# Tuning a minibinder against a universal stress protein

Target, a universal stress protein from Anthocerotibacteraceae: MFRKLLVPMDFSAAALEACRIATELAQSGGATLWLLKIIEPSQETLNLEPMMALGAQQMFHDLDEQLLDANHTRLDALAQTLRDQGIPVETTVARGHPQDLVCRLAEDQGVDLIVMGSRGLGAFKQLFLGSVSNYVLQHASCPVLITRAPGSEPLN

Starting minibinder, 65 residues: EEEAKLIERYEIGGFEIEEYEINGKTVIVVREKDDDEPRAYVVRKGVDEEDLKEILKALKALKAR

In silico complex, binder last:
């Protein structure tokens, strides 16, 4: 019986499908959903090397706050939709590397299932070749459910 | 070292289930009958039969939509 489900959310079709599956599980078992949006360092544009002047530091702080606010707003909107269905939902927007942060937060918060989406993988052996999903599968302290979004296709 | 060892193969609720052991972890591959690609994977020790049935029920509910 699952009690606390972690759903990494980047608002892709795969992540939304994973969220739908987690919702079905929560409704049947009375579990709490935890929606987690991770802001990676590359999304912050902090790699803008010598174009950063001293005055630009305040501008980057302001943009960074706006990014956090926007992600909170979007995540809260999804969470409210789920809460209107009677599901207890918690939200977190955090900064860090997805593979480490997902595993660490799941362990720290007593998550008993991580539900993630992935794009259609052909052979399941390729599931363990270099990716955030593969890292989480190998290092998570709890079970991991990987789901394929319906109708997703390879870019080729 | 990443050898997949088939442990068991069976069908439940219109899904084909294959259980493998990879690097000390149990990987459960869930496939719909008419689909060559897996619908879902469940990874890690500690997923018992009742937990698997809950997962399959959720997958089936979404298929009906």
């Amino acid at each position: 019986m699952f009690r606390k489900l972690l759903v990494p959310m980047d608002f892709s079709a795969a992540a939304l499908e994973a969220c739908r599956i987690a919702t079905e599980l929560a409704q049947s078992g009375g579990a709490t959903l935890w929606l987690l949006k991770i802001i990676e360092p590359s999304q912050e544009t902090l790699n803008l090397e010598p174009m950063m002047a001293l005055g630009a530091q305040q501008m980057f702080h302001d943009l960074d706050e706006q990014l956090l606010d926007a992600n909170h707003t979007r995540l809260d909107a999804l969470a409210q939709t789920l809460r209107d269905q009677g599901i207890p939902v918690e939200t977190t927007v955090a900064r860090g590397h997805p593979q480490d942060l997902v595993c660490r937060l799941a362990e720290d918060q007593g998550v008993d299932l991580i539900v993630m989406g992935s794009r259609g993988l052909g052979a399941f052996k390729q599931l363990f070749l270099g990716s955030v999903s593969n890292y989480v599968l190998q290092h998570a302290s709890c079970p991991v459910l990987i789901t394929r979004a319906p109708g997703s296709e390879p870019l080729n | 070292e990443e050898e997949a060892k088939l442990i068991e193969r069976y069908e439940i609720g219109g899904f084909e289930i294959e259980e493998y052991e990879i690097n000390g972890k149990t990987v459960i591959v869930v496939r719909e009958k008419d689909d060559d690609e897996p619908r879902a994977y469940v990874v890690r020790k500690g997923v018992d039969e009742e937990d698997l049935k809950e997962i399959l029920k959720a997958l089936k509910a979404l298929k009906a939509r």

The site centres on a target strand running from Pro143 to Arg148. In the starting design, the binder's fourth strand pairs with it through backbone hydrogen bonds. On one side, the binder's helix lies against target Phe2, Leu145 and a helix bearing Arg20, Ile21, Glu24 and Leu25. On the other, the binder's sheet covers target Phe124 and Phe128.

All structures and binding effects described here are predicted by computation, and none has been measured. Each variant is made from, and compared with, the best design so far, called the incumbent. Substitutions are always in the binder, and target residues are labelled as such.

## The helix and the neighbouring strand

The first variant combines Asp35Phe, Asp51Met, Leu62Tyr and Arg65Gln, and it performs about as well as the starting design in silico. Near the helix end, Leu62 rests against target Arg20, Ile21 and Glu24. Tyrosine keeps the first two and reaches target Glu17, with which it forms a hydrogen bond.

Meanwhile, loop positions 35 and 65 give up their salt bridges to target Arg148 and Glu24, respectively, and binder Arg39 loses its bridge to target Glu17. Met51 stays against target Phe2 but lacks the aspartate's hydrogen bond to the backbone of target Met1. Gains and losses may cancel, and the starting design remains the incumbent.

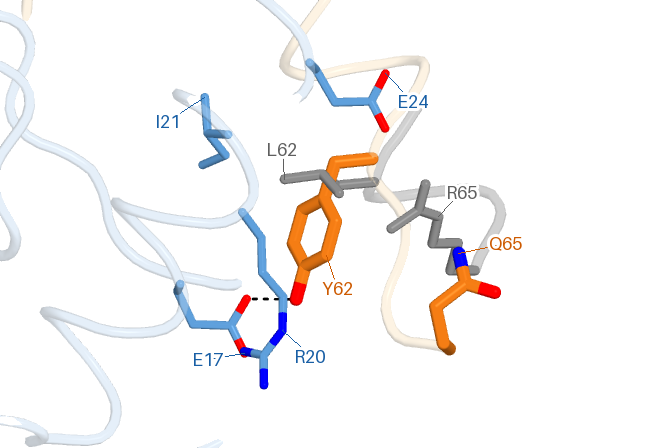
Leu62Tyr and Arg65Gln, with old side chains in gray, new ones in orange, and target Glu17, Arg20, Ile21 and Glu24 in blue. Each close-up shows one of several predicted models, with close polar atoms joined by dashes; the discussion ignores those that don't recur across predictions.

Leu59Pro with Arg65Lys underperforms the incumbent in silico. Leu59 makes a hydrophobic contact with target Ile21 that proline does not maintain, and Lys65, though still positive, drops the salt bridge to target Glu24. The binder shifts, and helix residues Ile55, Ala58 and Leu62 each lose a partner. Proline cannot donate a helical backbone hydrogen bond, so a distorted helix is a plausible cause.

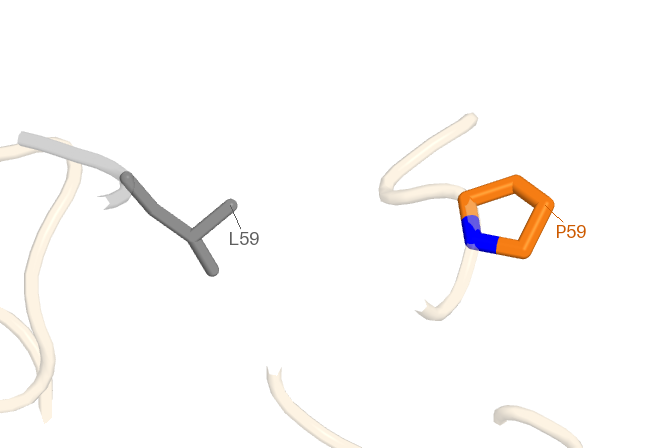
Leu59Pro, with the old binder superimposed on the new pose and no target residue near enough to draw.

With Asp51Pro and Ile55Glu, both in the helix, the design underperforms by a wide margin in silico, and no reliable binding arrangement emerges. In the incumbent, Ile55 sits against target Phe2 and Leu145, an oily surface where burying a carboxylate should be costly. Pro51 also removes the side chain that bonds to target Met1 and may disturb the helix. Either substitution could be responsible.

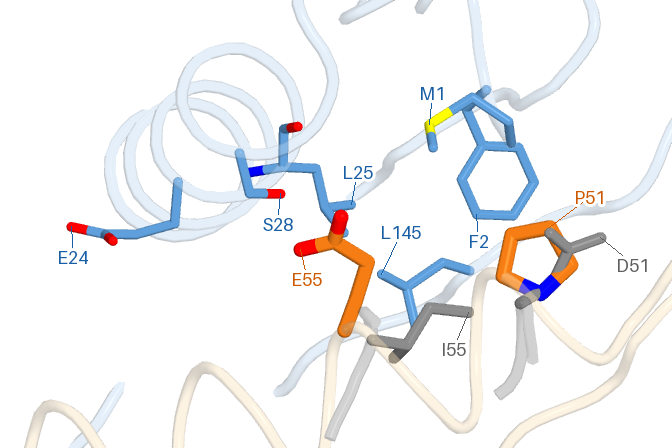
Ile55Glu and Asp51Pro, overlaid on the earlier design's pose, with target Met1, Phe2, Leu25 and Leu145 among the residues shown.

Pairing Arg39Pro with Leu59Lys also underperforms severely in silico, leaving the binder's placement uncertain. Arg39, on the fourth strand, normally forms a salt bridge with target Glu17 and pairs its backbone with target Arg148. Proline is poorly suited to strand pairing, while Lys59 would bring a charge up to target Ile21. The variant probably strains two parts of the interface at once.

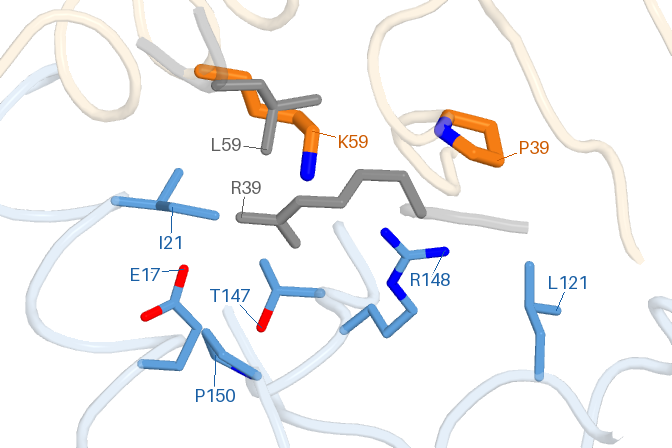
Arg39Pro and Leu59Lys, shown with target Glu17, Ile21, Thr147 and Arg148.

## The sheet face and the hydrophobic patches

Ile22Val plus Lys45Glu comes out roughly level with the incumbent in silico and is not kept. On the second strand, the smaller valine still reaches target Phe124 and Phe128. Loop position 45 only grazes target Pro143 with either charge. Nearby, binder Pro38 and Tyr41 pick up target Leu121, while Tyr41 stops resting on target Ile146, a rearrangement with no evident net effect.

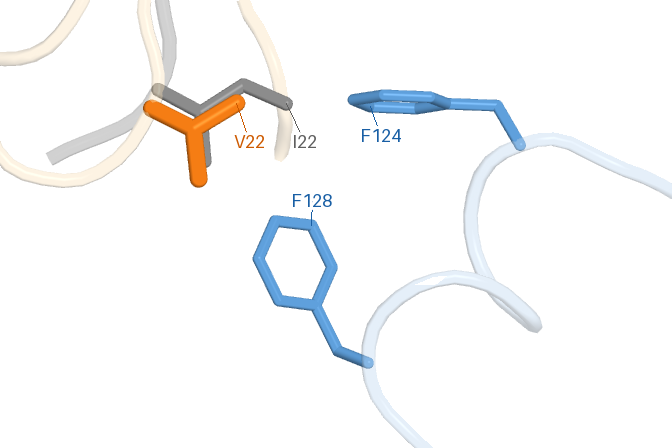
Ile22Val beside target Phe124 and Phe128.

Ile22Met with Glu54Asp likewise makes little difference in silico, so the incumbent stays. Methionine has no lasting contact with the two target phenylalanines that isoleucine touches, which suggests that position 22 contributes little. At helix position 54, either acid merely skirts target Met1, Phe2 and Leu25.

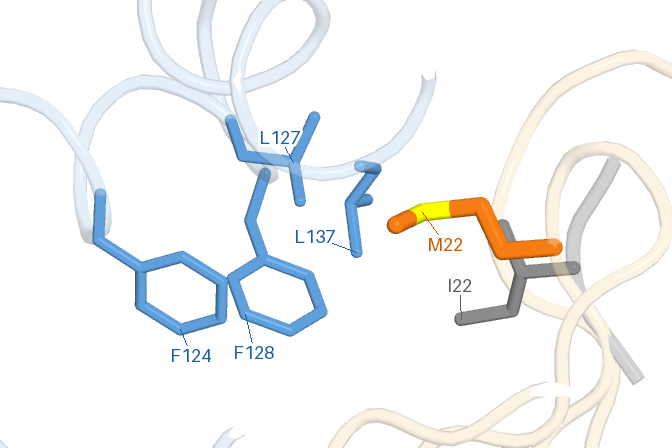
Ile22Met with target Phe124, Leu127, Phe128 and Leu137.

A variant carrying Val29Asp and Leu59Glu underperforms heavily in silico and yields no trustworthy model of the complex. Val29, on the third strand, ordinarily meets target Phe124, and Leu59 meets target Ile21. Both replacements would ask an acid to shed water against a nonpolar partner. That is a likely explanation, although the penalty cannot be divided between them.

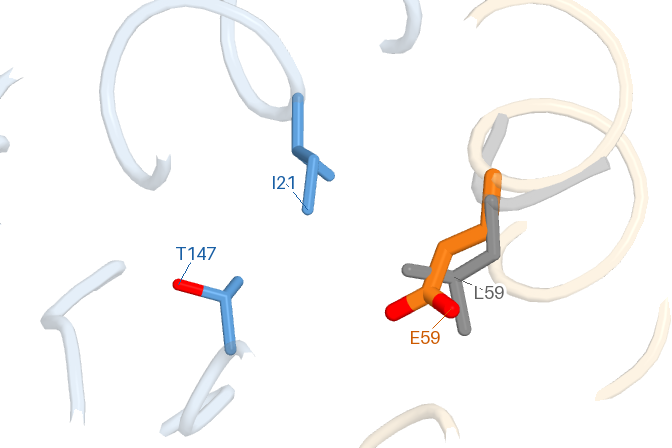
Leu59Glu near target Ile21 and Thr147.

Next come Ile22Leu, Val27Arg, Val43Arg and Ile55Arg, which together greatly underperform in silico. The binder cannot be placed with any assurance, so only the old contacts offer clues. Val27 lies against target Phe128, Val43 against target Leu137, and Ile55 against target Phe2 and Leu145. Long, charged arginines at these compact hydrophobic contacts seem likelier culprits than the conservative change at position 22.

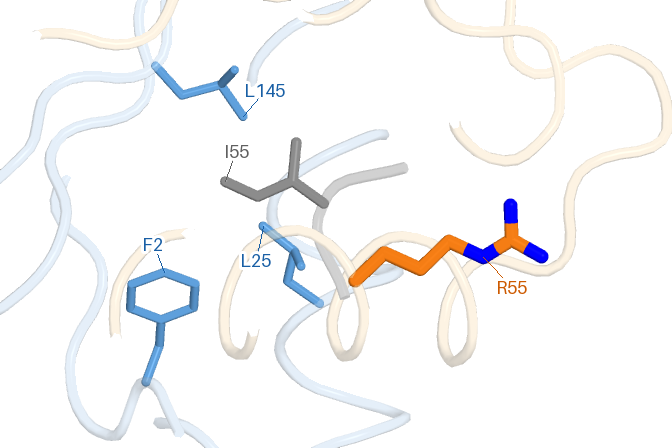
Ile55Arg, overlaid on the earlier design's pose, with target Phe2, Leu25 and Leu145.

## Along the paired strand

Asp35Met and Arg44Glu leave performance essentially unchanged in silico, and neither is retained. Met35 gives up the salt bridge to target Arg148, again suggesting that this loop contact is dispensable. On the fourth strand, Arg44 has no steady partner and glutamate only brushes target Pro143, so the charge reversal seems to fall at a peripheral spot.

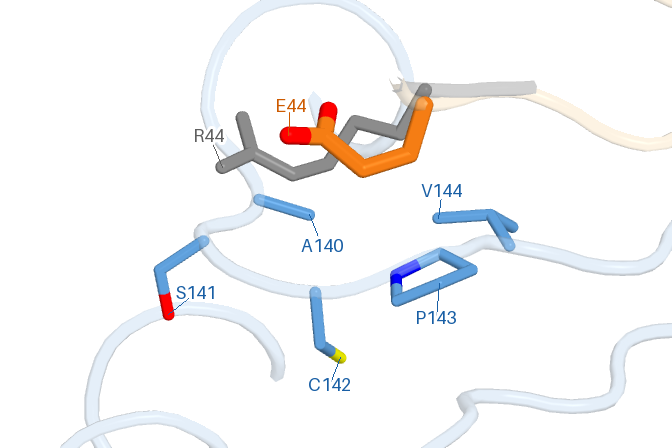
Arg44Glu alongside the target segment from Ala140 to Val144.

The adjacent substitutions Ala40Tyr and Tyr41Ser underperform in silico. Ser41 preserves the backbone hydrogen bond to target Ile146 but loses the ring's contacts with target Phe124, Leu127 and Ile146. On the opposite face of the strand, Tyr40 keeps alanine's contact with target Thr147 and adds target Ile21. The binder moves, and its Asp35 salt bridge breaks. Lost hydrophobic cover at 41, added bulk at 40, or both could account for the result.

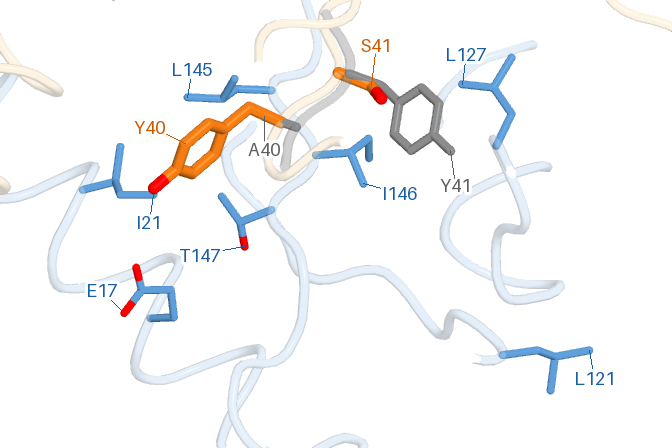
Tyr41Ser and Ala40Tyr among target Ile21, Leu121, Leu127, Ile146 and Thr147.

Combining Glu2Ile, Ile22Met, Val42Gly and Ile55Val gives a variant that underperforms drastically in silico, with no dependable bound structure. In the incumbent, Glu2 is only marginally in touch with target Gln138, as is Val42 with target Val144 and Leu145. Since Met22 is tolerated in an earlier variant, suspicion falls elsewhere. Glycine may loosen the pairing strand, and Val55 may underfill the space beside target Phe2 and Leu145.

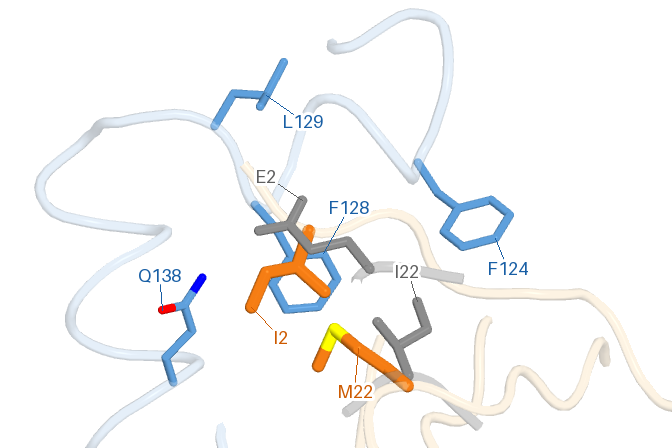
Ile22Met and Glu2Ile, overlaid on the earlier design's pose, with target Phe124, Phe128, Leu129 and Gln138.

Tyr20Phe with Arg44Tyr roughly ties the incumbent in silico and does not replace it. Position 20, on the second strand, loses its contact with target Phe124, and Tyr44 is no more engaged than the arginine. Binder Glu54 gains a hydrogen bond to target Ser28. These look like minor exchanges at the edge of the site.

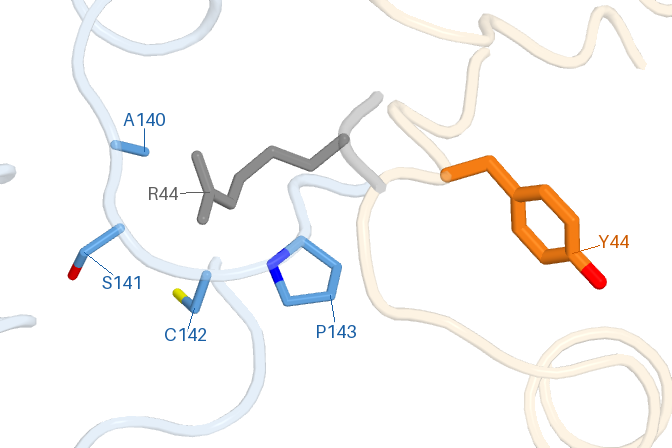
Arg44Tyr with target Ala140, Ser141, Cys142 and Pro143.

When Arg39Val is joined by Ala40Asp, the design underperforms in silico. Valine retains only a glancing contact with target Arg148, losing both the hydrogen bonds there and the salt bridge to target Glu17. Asp40 sits loosely along the target strand, where alanine had fitted against target Thr147. The binder shifts and its Asp35 salt bridge goes too, suggesting that this end of the strand pair is coming loose.

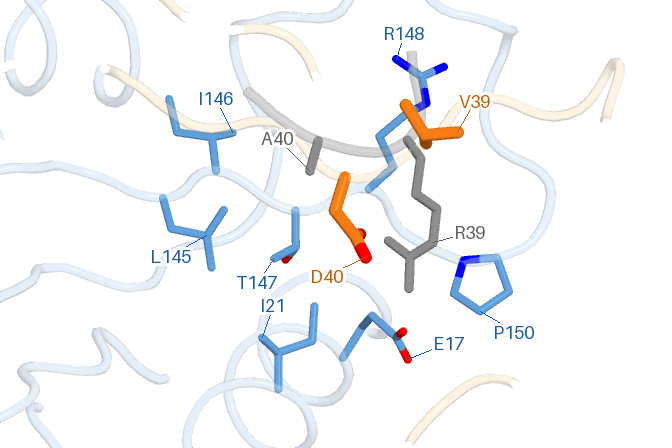
Arg39Val and Ala40Asp with target Glu17, Ile21 and the strand from Leu145 to Arg148.

## The rim around target Leu137 and Gln138

Glu18Asp with Lys25Leu outperforms the starting design in silico and becomes the incumbent. Position 18, on the second strand, has no regular target partner before or after. On the third strand, Lys25 lies against target Gln138 and hydrogen bonds to its backbone. Leucine gives up that bond but touches both target Gln138 and Leu137. The added nonpolar contact is a tempting explanation, though Leu25 is not tested alone.

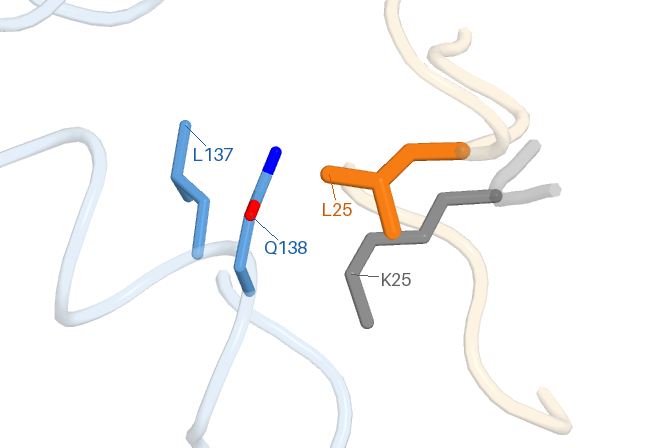
Lys25Leu beside target Leu137 and Gln138.

On this new background, Ile22Leu and Lys45Ala are about neutral in silico and are not adopted. Leu22 maintains the contact with target Phe128. In this incumbent, Lys45 rests on target Pro143 and bonds to the backbones of target Gln138 and Ala140, all of which alanine forfeits. Binder Leu25 also loses target Leu137 at no apparent cost, so that contact may not fully explain the preceding gain.

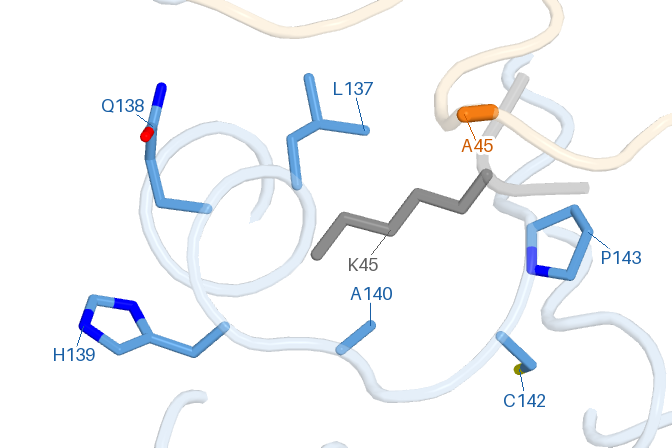
Lys45Ala with target Leu137, Gln138, Ala140 and Pro143.

## Across the helix and the sheet

Ile55Phe together with Ala61Lys underperforms sharply in silico, and the model settles on no convincing complex. Ala61 has only a faint contact with target Glu24, whereas Ile55 is seated against target Phe2 and Leu145. Phenylalanine is hydrophobic too, but its ring may not fit there. Taken with the glutamate, arginine and valine variants, this suggests that position 55 is sensitive to shape as well as polarity, although each of those carries other substitutions.

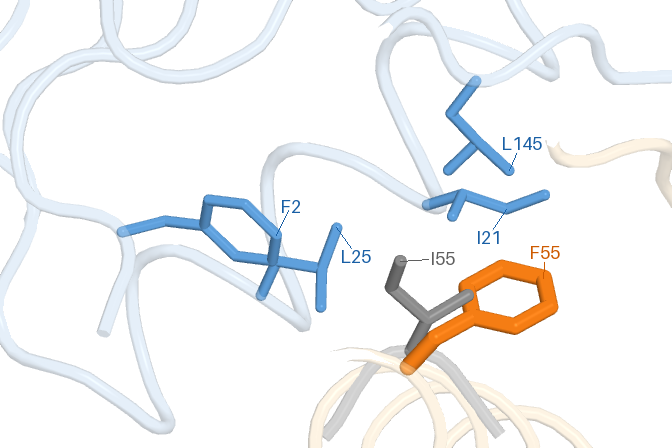
Ile55Phe amid target Phe2, Ile21, Leu25 and Leu145.

The variant with Arg39Glu, Arg44Gln, Leu62Phe and Arg65Gln outperforms the incumbent in silico, and all four substitutions are kept. Glu39 preserves the backbone pairing with target Arg148 and trades the salt bridge to target Glu17 for one with that same arginine. Phe62 stays on target Arg20 and Ile21 while exchanging target Glu24 for Glu17. Gln65 hydrogen bonds to target Glu24, whereas the outgoing incumbent's Arg65 has no stable partner.

Position 44 loses its slight contact with target Pro143, binder Ala58 gains target Glu24, and binder Ala40 leaves target Thr147. The first variant also has Gln65 and an aromatic residue at 62 without a net gain. That hints at a role for Glu39, but the backgrounds differ and no substitution is isolated.

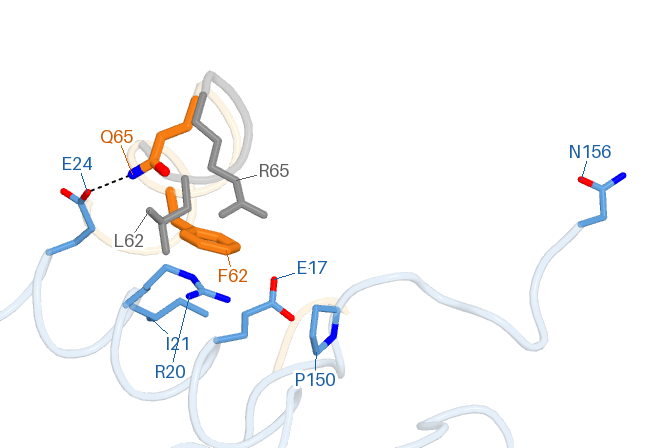
Leu62Phe and Arg65Gln with target Glu17, Arg20, Ile21 and Glu24.

Adding Val29Ile and Glu54Pro makes the design underperform in silico, so both are dropped. Ile29 meets target Phe124 just as valine does. Glu54 hovers at the margins of target Met1, Phe2, Leu25, Ser28 and Gly29, while proline skims only target Leu25. These small contact changes explain little. Because aspartate is tolerated at 54, proline's effect on the helix is a reasonable suspect, though crowding by Ile29 remains possible.

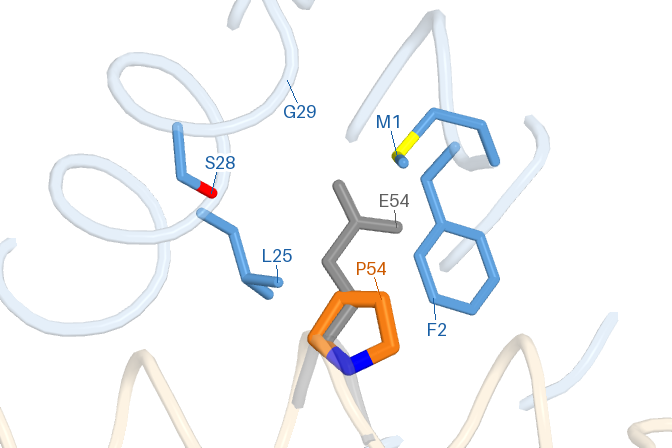
Glu54Pro with target Met1, Phe2, Leu25, Ser28 and Gly29.

Tyr41Ile paired with Val47Asn outperforms in silico and takes over as incumbent. Tyr41 had touched target Leu121, Phe124 and Leu127 and bonded to the backbone of target Leu121. Isoleucine keeps just the contact with target Phe124 and the backbone pairing with target Ile146. In the loop, Asn47 lets go of target Pro143, which binder Gln44 now meets. Binder Glu54 gains target Phe2, and binder Lys45 loses its bond to target Ala140.

The contacts alone do not account for the improvement. One possibility is that β-branched isoleucine favors the strand conformation while supplying the hydrophobic surface that serine lacks, but Asn47 could also contribute.

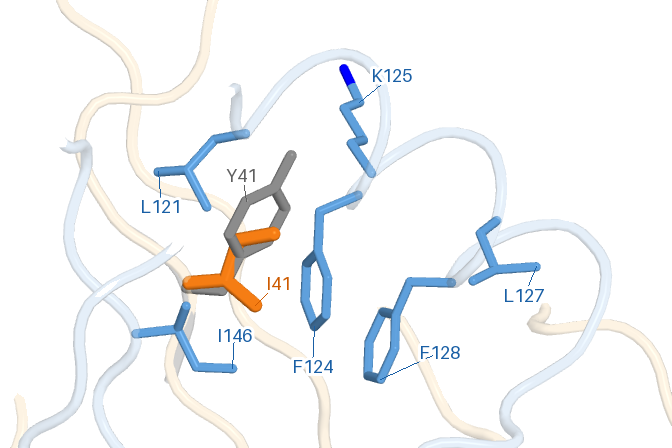
Tyr41Ile with target Leu121, Phe124, Leu127 and Ile146.

## The interface as a whole

This last incumbent is the best design overall, and it outperforms the start by a large margin in silico. It carries Glu18Asp, Lys25Leu, Arg39Glu, Tyr41Ile, Arg44Gln, Val47Asn, Leu62Phe and Arg65Gln, and its interface is predicted with confidence.

Final sequence: EEEAKLIERYEIGGFEIDEYEINGLTVIVVREKDDDEPEAIVVQKGNDEEDLKEILKALKAFKAQ

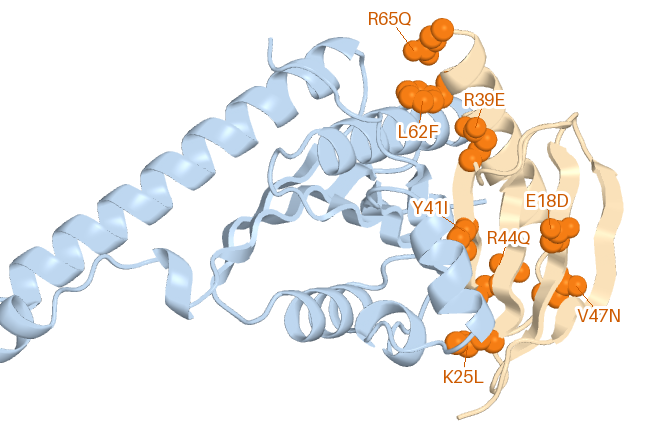
The whole final complex, with the target in pale blue, the binder in pale orange, and side chains that differ from the start as orange spheres.

The predictions favor a binder whose fourth strand pairs through positions 39, 41 and 43 with target Arg148, Ile146 and Val144. In the best design, Glu39 adds a salt bridge to target Arg148, and position 40 stays a small alanine. The branched hydrophobic side chains of Ile41, Val43 and Val27 cover the patch formed by target Phe124, Phe128 and Leu137.

On the helix, the predictions favor keeping Ile55 against target Phe2 and Leu145, and Leu59 against target Ile21. Every variant altering either underperforms, albeit always alongside other substitutions. Phe62 across target Glu17, Arg20 and Ile21, with Gln65 bonding to target Glu24, is part of the preferred combination. Binder positions 22, 35, 44 and 45 appear more forgiving.

The changes to avoid, as far as these predictions go, are charges at the hydrophobic contacts, proline in the helix, proline or glycine in the pairing strand, and a larger or smaller side chain at position 55. Preserving the strand pairing and the nonpolar fit on either side appears to matter more for predicted binding than holding on to polar contacts at the rim.